# Interface mutations in a minibinder against a Mab-21-like domain

The site on this Mab-21-like HhH/H2TH-like domain-containing protein from Protostomia posed a problem of mixed chemistry. Aromatic and aliphatic side chains lay among charged groups and loop backbone, so a binder had to cover nonpolar surface without leaving polar atoms unpaired. All structures and binding changes described here were computed, not measured.

Target sequence: MSFTEAEDRLLQNRTRCKCLSILKTLRDRNFDSIPITNYVLKSLVLYECEKHPNEHEWSDEQTLGDRLNGILLQLISCLQCRKCPHYFLPNVDLFKGKSIQTLDYAAKQCWQLTREMLINSHCLDGL

Starting binder, 65 residues: SRKERLVAQLKRLIEEAKKYPNLADIAKYALIVAKNVLEENDPSTYSIAEQAIDILKKELKKAAQ

Modelled complex:
């Protein structure tokens, strides 16, 4: 079983695949930011899967919302610390080569989205 | 171009890696990561491939000693 097949298996889970899809949509609608690549989002979902290994922690709207909030908070933390380790190669920094200005701007955009999600219970409707 | 340089580097390292069937798993992972990044044609991610290629080079140097 190759490394890519293991990654695909982990992300082919229906609820985790949905979580990643929602994150990509939220990024595309709300961020004009280069540093939040699919590699960043995939790694953050995989780290969250380690923290929450059981299906019931993802499977309904409330728990999925909790996972999304946790991932967005972790993304903000990585942007503020200027480092996002690749899940399978932790010595690879997914933010390498991005300017402090780019990362700080992305952090502000991500924080604004996270705040809006806490205020508006319908923020995820249509996803 | 930057992509062409990185692809050429990776092809050489893949051929070199065949010489060492017991190459460390981290090198095998690095090879796959670099290949996937370069196949996607997104220059904003090429630093990921560069870092993975550096890991692969380091592990091949260790295997050759």
């Amino acid at each position: 079983m190759s490394f890519t097949e293991a990654e695909d298996r982990l992300l082919q889970n229906r609820t985790r695949c949905k979580c990643l899809s929602i994150l990509k949509t939220l990024r595309d609608r709300n961020f004009d930011s280069i540093p939040i690549t699919n590699y960043v989002l995939k790694s953050l979902v995989l780290y969250e899967c380690e923290k929450h290994p059981n299906e019931h922690e993802w499977s309904d709207e409330q728990t999925l919302g909790d996972r999304l909030n946790g991932i967005l908070l972790q993304l903000i933390s990585c942007l503020q610390c200027r480092k996002c380790p690749h899940y399978f190669l932790p010595n690879v920094d997914l933010f390498k080569g991005k300017s402090i200005q780019t990362l700080d701007y992305a952090a502000k955009q991500c924080w604004q989205l996270t705040r809006e999600m806490l205020i508006n219970s319908h923020c995820l409707d249509g996803l | 171009s930057r992509k062409e340089r990185l692809v050429a580097q990776l092809k050489r390292l893949i051929e070199e890696a065949k010489k060492y069937p017991n190459l460390a798993d981290i090198a095998k992972y690095a090879l796959i990561v670099a290949k996937n990044v370069l196949e996607e044609n997104d220059p904003s991610t090429y630093s990921i491939a560069e870092q993975a290629i550096d890991i692969l080079k380091k592990e091949l140097k260790k295997a050759a000693q």

The binder initially docked through its second and third helices. On helix 2, Tyr29 and Val33 lay against target Phe3 and Leu89, and Val37 against target Tyr39, which also hydrogen-bonded to binder loop residue Glu40. Helix 3 ran from target Thr37 and Tyr39 to the loop spanning Val92 to Lys98. Each variant carried three binder mutations and was compared with the baseline, the best design up to that point.

## 1. Positions 32, 51 and 55

The verdict on leucine in place of both Ile32 and Gln51, with threonine in place of Ile55, was sharply reduced predicted binding. The variant could not be docked reliably. Gln51, on helix 3, had hydrogen-bonded to the backbone of target Asp93, which a leucine side chain cannot do, although the other mutations may have contributed.

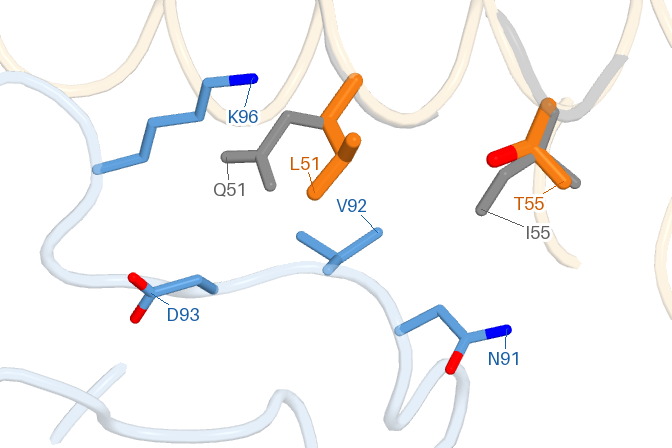
Leu51 and Thr55, laid onto the baseline pose near target Asn91, Val92, Asp93 and Lys96, with old side chains gray, new ones orange and target residues blue. Each close-up shows one of several predicted models, with close polar atoms joined by dashes; some don't hold up in repeat predictions, and the text doesn't count them.

## 2. Positions 26, 32 and 44

Glutamate in place of both Ile26 and Ile32, with aspartate in place of Ser44, was evaluated, and the prediction was favorable. Ile32 had rested on target Phe3, whereas Glu32 hydrogen-bonded to the side chain and backbone of target Thr4. A carboxylate plausibly suits this spot, since amide groups at the start of a helix often lack partners. Asp44 kept the backbone bond to target Lys98 and added contact with target Ile34, while Glu26 remained peripheral. All three mutations entered the baseline.

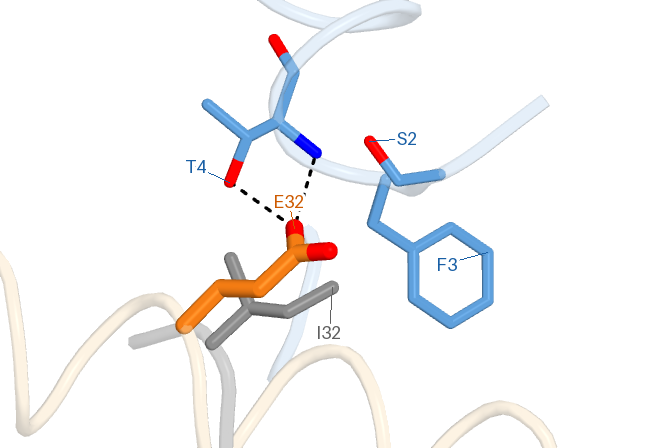
Glutamate in place of Ile32, beside target Ser2, Phe3 and Thr4.

## 3. Positions 32, 42 and 45

With isoleucine in place of Glu32, serine in place of Asp42 and aspartate in place of Thr45, predicted affinity fell steeply. No dependable binding mode emerged. Isoleucine could not maintain the bonds to target Thr4, and Asp45 put a charge where threonine had fitted against target Thr37 and Tyr39. Asp42 had made no lasting contact.

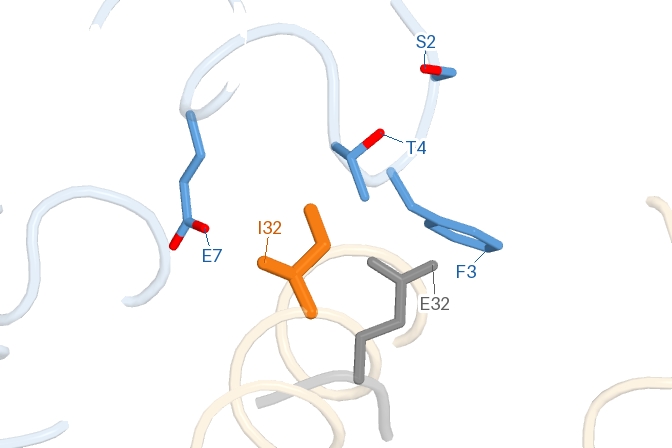
Isoleucine in place of Glu32, near target Phe3, Thr4 and Glu7.

## 4. Positions 32, 47 and 48

With leucine in place of both Glu32 and Ile48, and tyrosine in place of Ser47, the binder was expected to bind far less avidly. Leu32 lost steady contact with the target. Leu48 kept the same partners, target Tyr39 and Leu94, and Tyr47 spread over target Leu94, Lys96 and Lys98. However, binder Asp44 lost its bond to Lys98 and Thr45 left target Thr37, so the added packing apparently did not compensate.

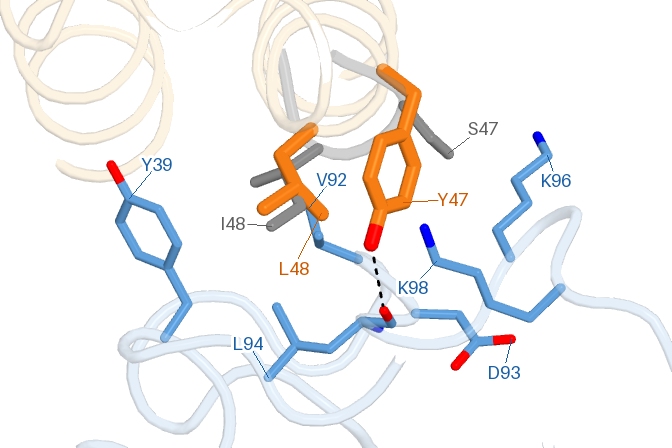
Leu48 and Tyr47 of the binder, with target Tyr39, Leu94, Lys96 and Lys98.

## 5. Positions 29, 30 and 37

For leucine in place of Tyr29, valine in place of Ala30 and methionine in place of Val37, the computed verdict was much weaker binding. The docking became uncertain. Although these helix 2 positions remained hydrophobic, the ring that had covered target Phe3 and Leu89 was gone, and larger side chains faced target Leu89 and Tyr39. Shape may therefore have mattered as well as hydrophobicity.

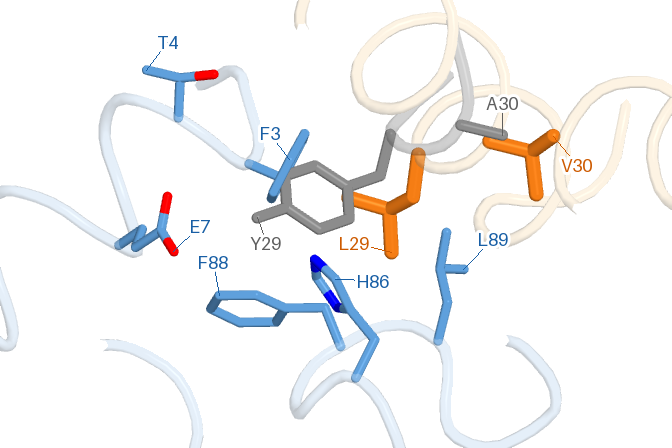
Leu29 and Val30 of the binder, near target Phe3, Phe88 and Leu89.

## 6. Positions 26, 36 and 44

The modelled call on isoleucine in place of Glu26, with serine in place of both Asn36 and Asp44, was strongly unfavorable. No convincing complex was obtained even though Glu32 remained. Glu26 and Asn36 had only grazed the target, and Asp44 had bonded through its backbone, so the contacts explained little beyond a possible loss of packing on target Ile34.

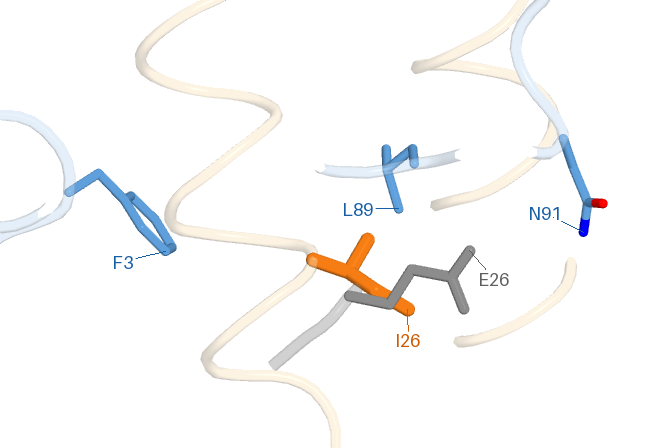
Isoleucine in place of Glu26, near target Phe3, Leu89 and Asn91.

## 7. Positions 33, 36 and 48

Serine in place of Val33, arginine in place of Asn36 and lysine in place of Ile48 lowered predicted affinity greatly. The binder's placement was unresolved. Val33 had covered target Leu89, and Ile48 had covered target Tyr39 and Leu94. A small hydroxyl and a charged amine were probably poor substitutes on these nonpolar surfaces.

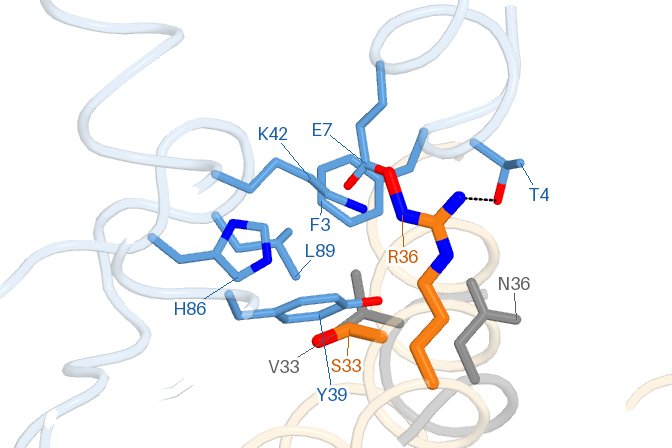
Arg36 and Ser33 of the binder, near target Glu7, Tyr39 and Leu89.

## 8. Positions 26, 44 and 51

Given aspartate in place of Glu26, phenylalanine in place of Asp44 and methionine in place of Gln51, the binder was predicted to bind much less avidly. It found no well-defined orientation. Methionine resembles glutamine in length but lacks the amide that had bonded to the target Asp93 backbone. Phe44 also introduced a bulky ring where aspartate had met target Ile34.

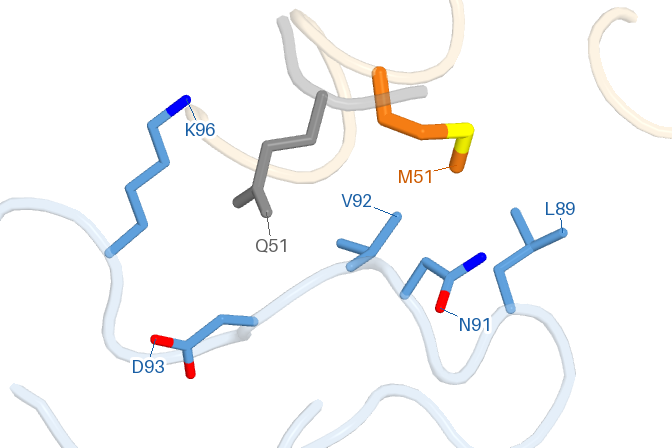
Methionine in place of Gln51, near target Val92, Asp93 and Lys96.

## 9. Positions 25, 32 and 55

The verdict on serine in place of Asp25, with lysine in place of both Glu32 and Ile55, was reduced predicted binding. Lys32 only brushed target Thr4, and the glutamate's hydrogen bonds disappeared. That was the clearest loss, since positions 25 and 55 had little contact before or after.

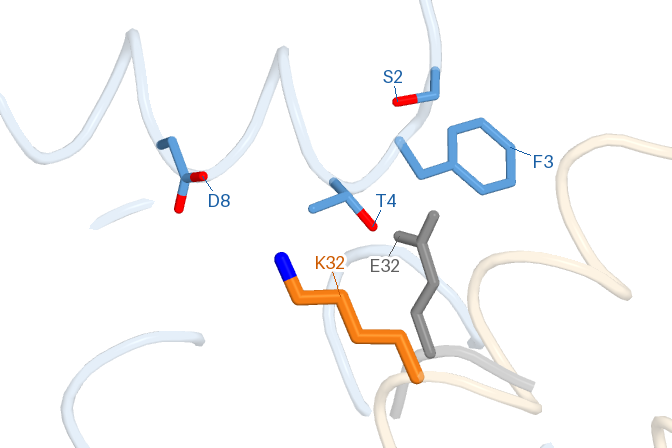
Lysine in place of Glu32, near target Ser2, Thr4 and Asp8.

## 10. Positions 32, 51 and 52

Glutamine in place of Glu32, serine in place of Gln51 and leucine in place of Ala52 drew a strongly unfavorable prediction. Gln32, similar in shape but uncharged, did not preserve the bonds to target Thr4. The short Ser51 touched target Val92 but no longer reached Asp93 or Lys96, and Leu52 scarcely met target Leu89. Binder Val33 also left Leu89. A new salt bridge from binder Glu50 to target Lys96 and a hydrogen bond from Tyr29 to target His86 did not offset these changes.

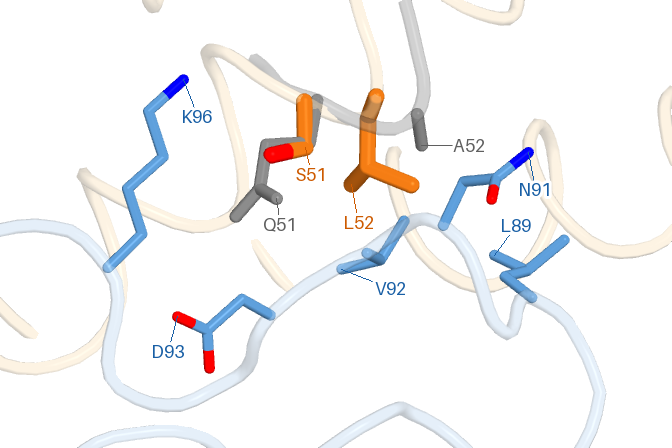
Ser51 and Leu52 of the binder, with target Leu89, Val92, Asp93 and Lys96.

## 11. Positions 25, 29 and 32

With asparagine in place of both Asp25 and Tyr29, and isoleucine in place of Glu32, computed affinity dropped far below the baseline. The interface could not be modelled with confidence. Helix 2 had given up both its aromatic cover for target Phe3 and Leu89 and its carboxylate for target Thr4, and either could have contributed.

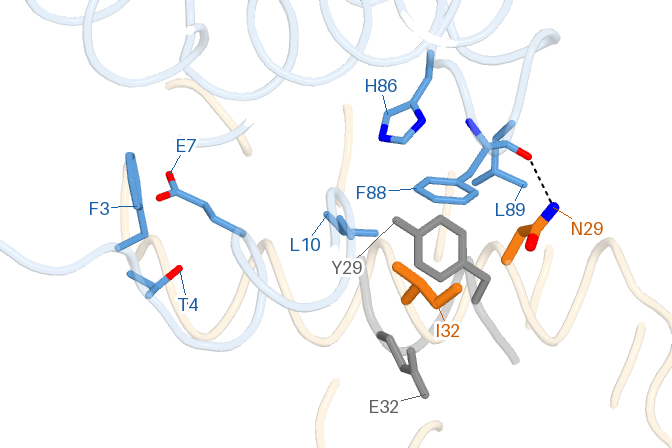
Asn29 and Ile32 of the binder, near target Phe3, Thr4 and Leu89.

## 12. Positions 32, 33 and 48

Carrying lysine in place of Glu32, tyrosine in place of Val33 and leucine in place of Ile48, the binder was expected to bind less avidly. Tyr33 extended beyond target Leu89 to Tyr39 and His86, suggesting room for a larger side chain. Lys32, however, touched target Thr4 without hydrogen bonding. Leu48 kept its partners, but binder Thr45 again lost target Thr37.

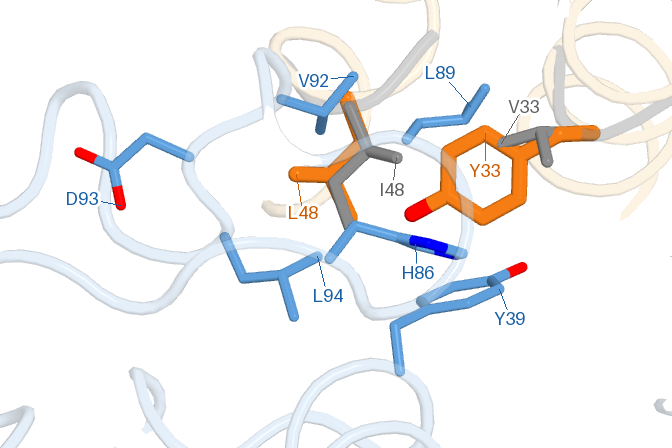
Leu48 and Tyr33 of the binder, with target Tyr39, His86, Leu89 and Leu94.

## 13. Positions 33, 36 and 47

For leucine in place of Val33, glutamine in place of Asn36 and aspartate in place of Ser47, the predicted verdict was improved binding. Where valine had covered only target Leu89, Leu33 also reached Phe3, Tyr39, His86 and Val92, apparently filling the space between them. Gln36, longer than asparagine, hydrogen-bonded to target Glu7 and lay against Tyr39. Asp47 traded a bond to the target Lys96 backbone for packing on that residue. All three were carried forward, their individual contributions unresolved.

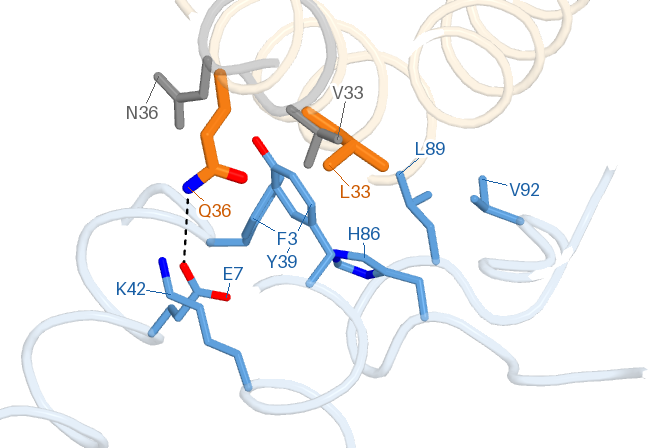
Leu33 and Gln36 of the binder, with target Phe3, Glu7, Tyr39, His86, Leu89 and Val92.

## 14. Positions 33, 40 and 48

Isoleucine in place of Leu33, valine in place of Glu40 and tyrosine in place of Ile48 were evaluated, and the computed call was strongly unfavorable. No credible docking resulted. All three positions had contacted target Tyr39. Valine could not replace the glutamate's hydrogen bond, while altered branching at 33 and a ring at 48 may have disturbed the packing.

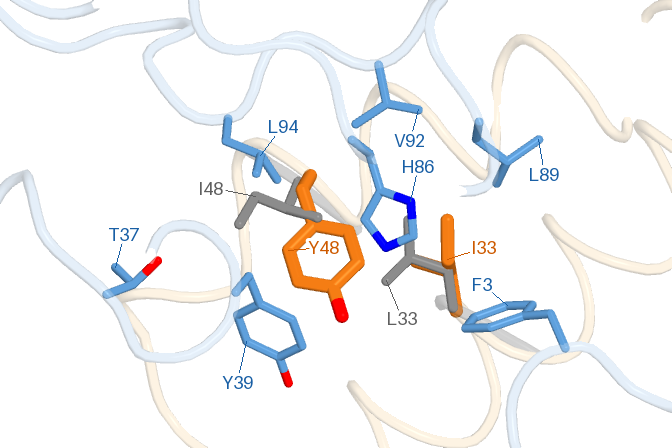
Ile33 and Tyr48, laid onto the baseline pose near target Phe3, Tyr39, Leu89 and Leu94.

## 15. Positions 36, 37 and 47

With leucine in place of Gln36, tryptophan in place of Val37 and asparagine in place of Asp47, predicted affinity roughly matched the baseline. Leu36 still lay on target Tyr39 but lost the bond to Glu7. Trp37 hardly touched Tyr39, binder Glu40 lost its bond there, and Leu33 made fewer contacts. Asn47 hydrogen-bonded to the backbone of target Leu94 and Lys96, perhaps balancing those losses. The baseline was retained.

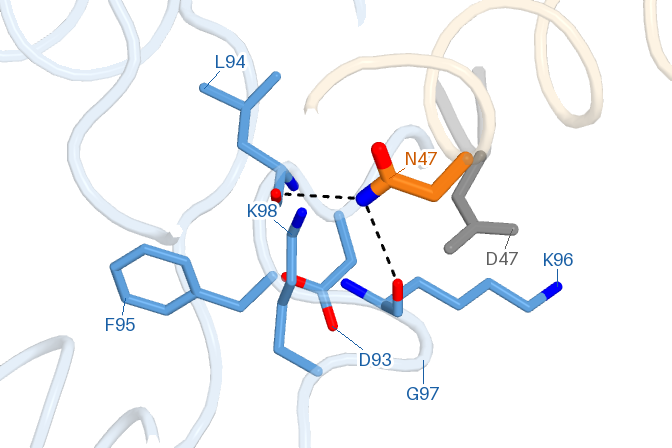
Asparagine in place of Asp47, beside target Leu94, Lys96 and Lys98.

## 16. Positions 44, 48 and 55

With methionine in place of Asp44, arginine in place of Ile48 and tyrosine in place of Ile55, the binder was predicted to bind far less avidly. Its position on the target was indeterminate. Arg48, like lysine earlier, brought a charge to the site facing target Tyr39 and Leu94, where burial would probably be costly. Met44 also removed the carboxylate near target Lys98.

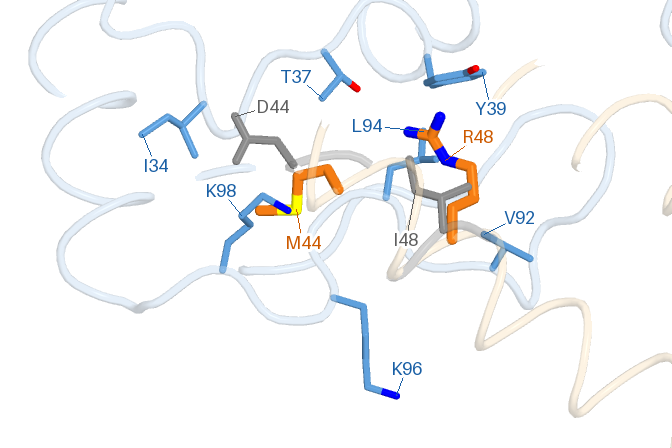
Arg48 and Met44, laid onto the baseline pose near target Ile34, Tyr39, Leu94 and Lys98.

## 17. Positions 29, 30 and 32

The verdict on valine in place of Tyr29, glutamine in place of Ala30 and proline in place of Glu32 was a large predicted loss of binding. Val29 kept target Leu89 but fell short of Phe3 and Phe88, and Gln30 added nothing evident. Pro32 touched target Phe3 without the glutamate's hydrogen bonds to Phe3 and Thr4, and may also have strained helix 2.

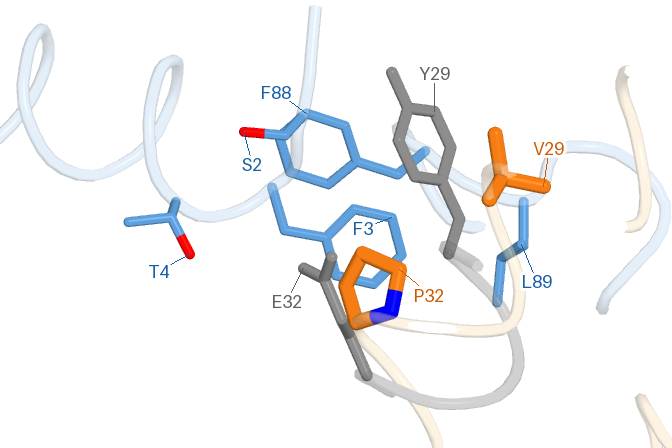
Pro32 and Val29 of the binder, with target Phe3, Thr4, Phe88 and Leu89.

## 18. Positions 30, 32 and 47

The modelled call on serine in place of Ala30, arginine in place of Glu32 and glycine in place of Asp47 was about neutral. Ser30 stayed marginal, Arg32 lay against target Thr4 without hydrogen bonding, Gly47 lost target Lys96, and Leu33 packed less extensively. Binder Asp25, however, now contacted target Ser2 and bonded to the Phe3 backbone, possibly taking over the role of Glu32. The baseline stood.

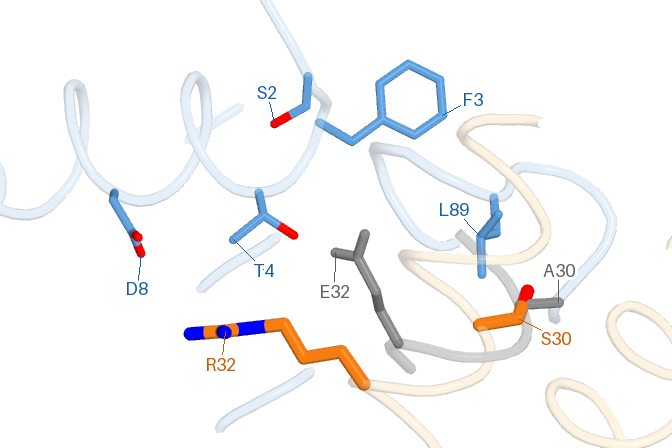
Arg32 and Ser30 of the binder, with target Ser2, Phe3, Thr4 and Leu89.

## The resulting design

Variant 13 was the best overall, combining Glu26, Glu32 and Asp44 with Leu33, Gln36 and Asp47. Its interface was modelled with confidence, and its predicted binding was far better than that of the starting binder.

Final sequence: SRKERLVAQLKRLIEEAKKYPNLADEAKYALELAKQVLEENDPDTYDIAEQAIDILKKELKKAAQ

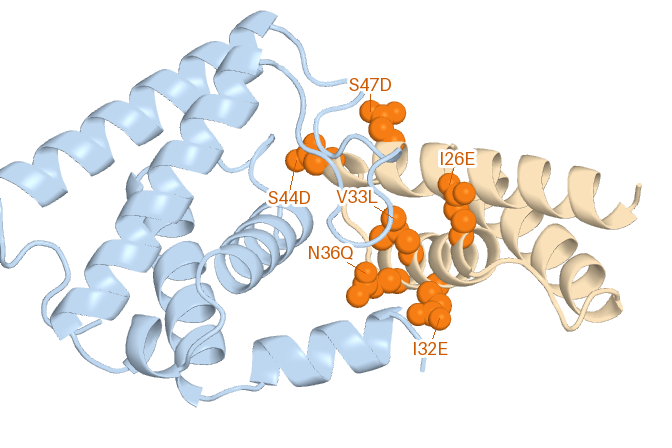
The whole final complex, with the target pale blue, the binder pale orange and side chains that differ from the start as orange spheres.

## What the predictions favored

No mutation was tested alone, so these preferences remained inferences. The predictions favored a hydrophobic center: aromatic Tyr29 against target Phe3, Phe88 and Leu89, Leu33 among target Phe3, Tyr39, His86, Leu89 and Val92, and Ile48 against target Tyr39 and Leu94.

Around that center, they favored polar groups able to reach target backbone. These were a carboxylate at the start of the target's Phe3–Thr4 helix, supplied by Glu32 or possibly Asp25, and the Gln51 amide at target Asp93. Asp44 beside target Ile34 and Lys98, and Thr45 against target Thr37 and Tyr39, were also worth keeping. Positions 36, 37 and 47 appeared more tolerant, as did the loss of the bond from Glu40 to target Tyr39.

The changes to avoid were smaller, nonaromatic residues at 29, serine at 33, charge or added bulk at 48, nonpolar or short side chains at 51, and removal of Glu32 without another group to pair with the nearby target backbone.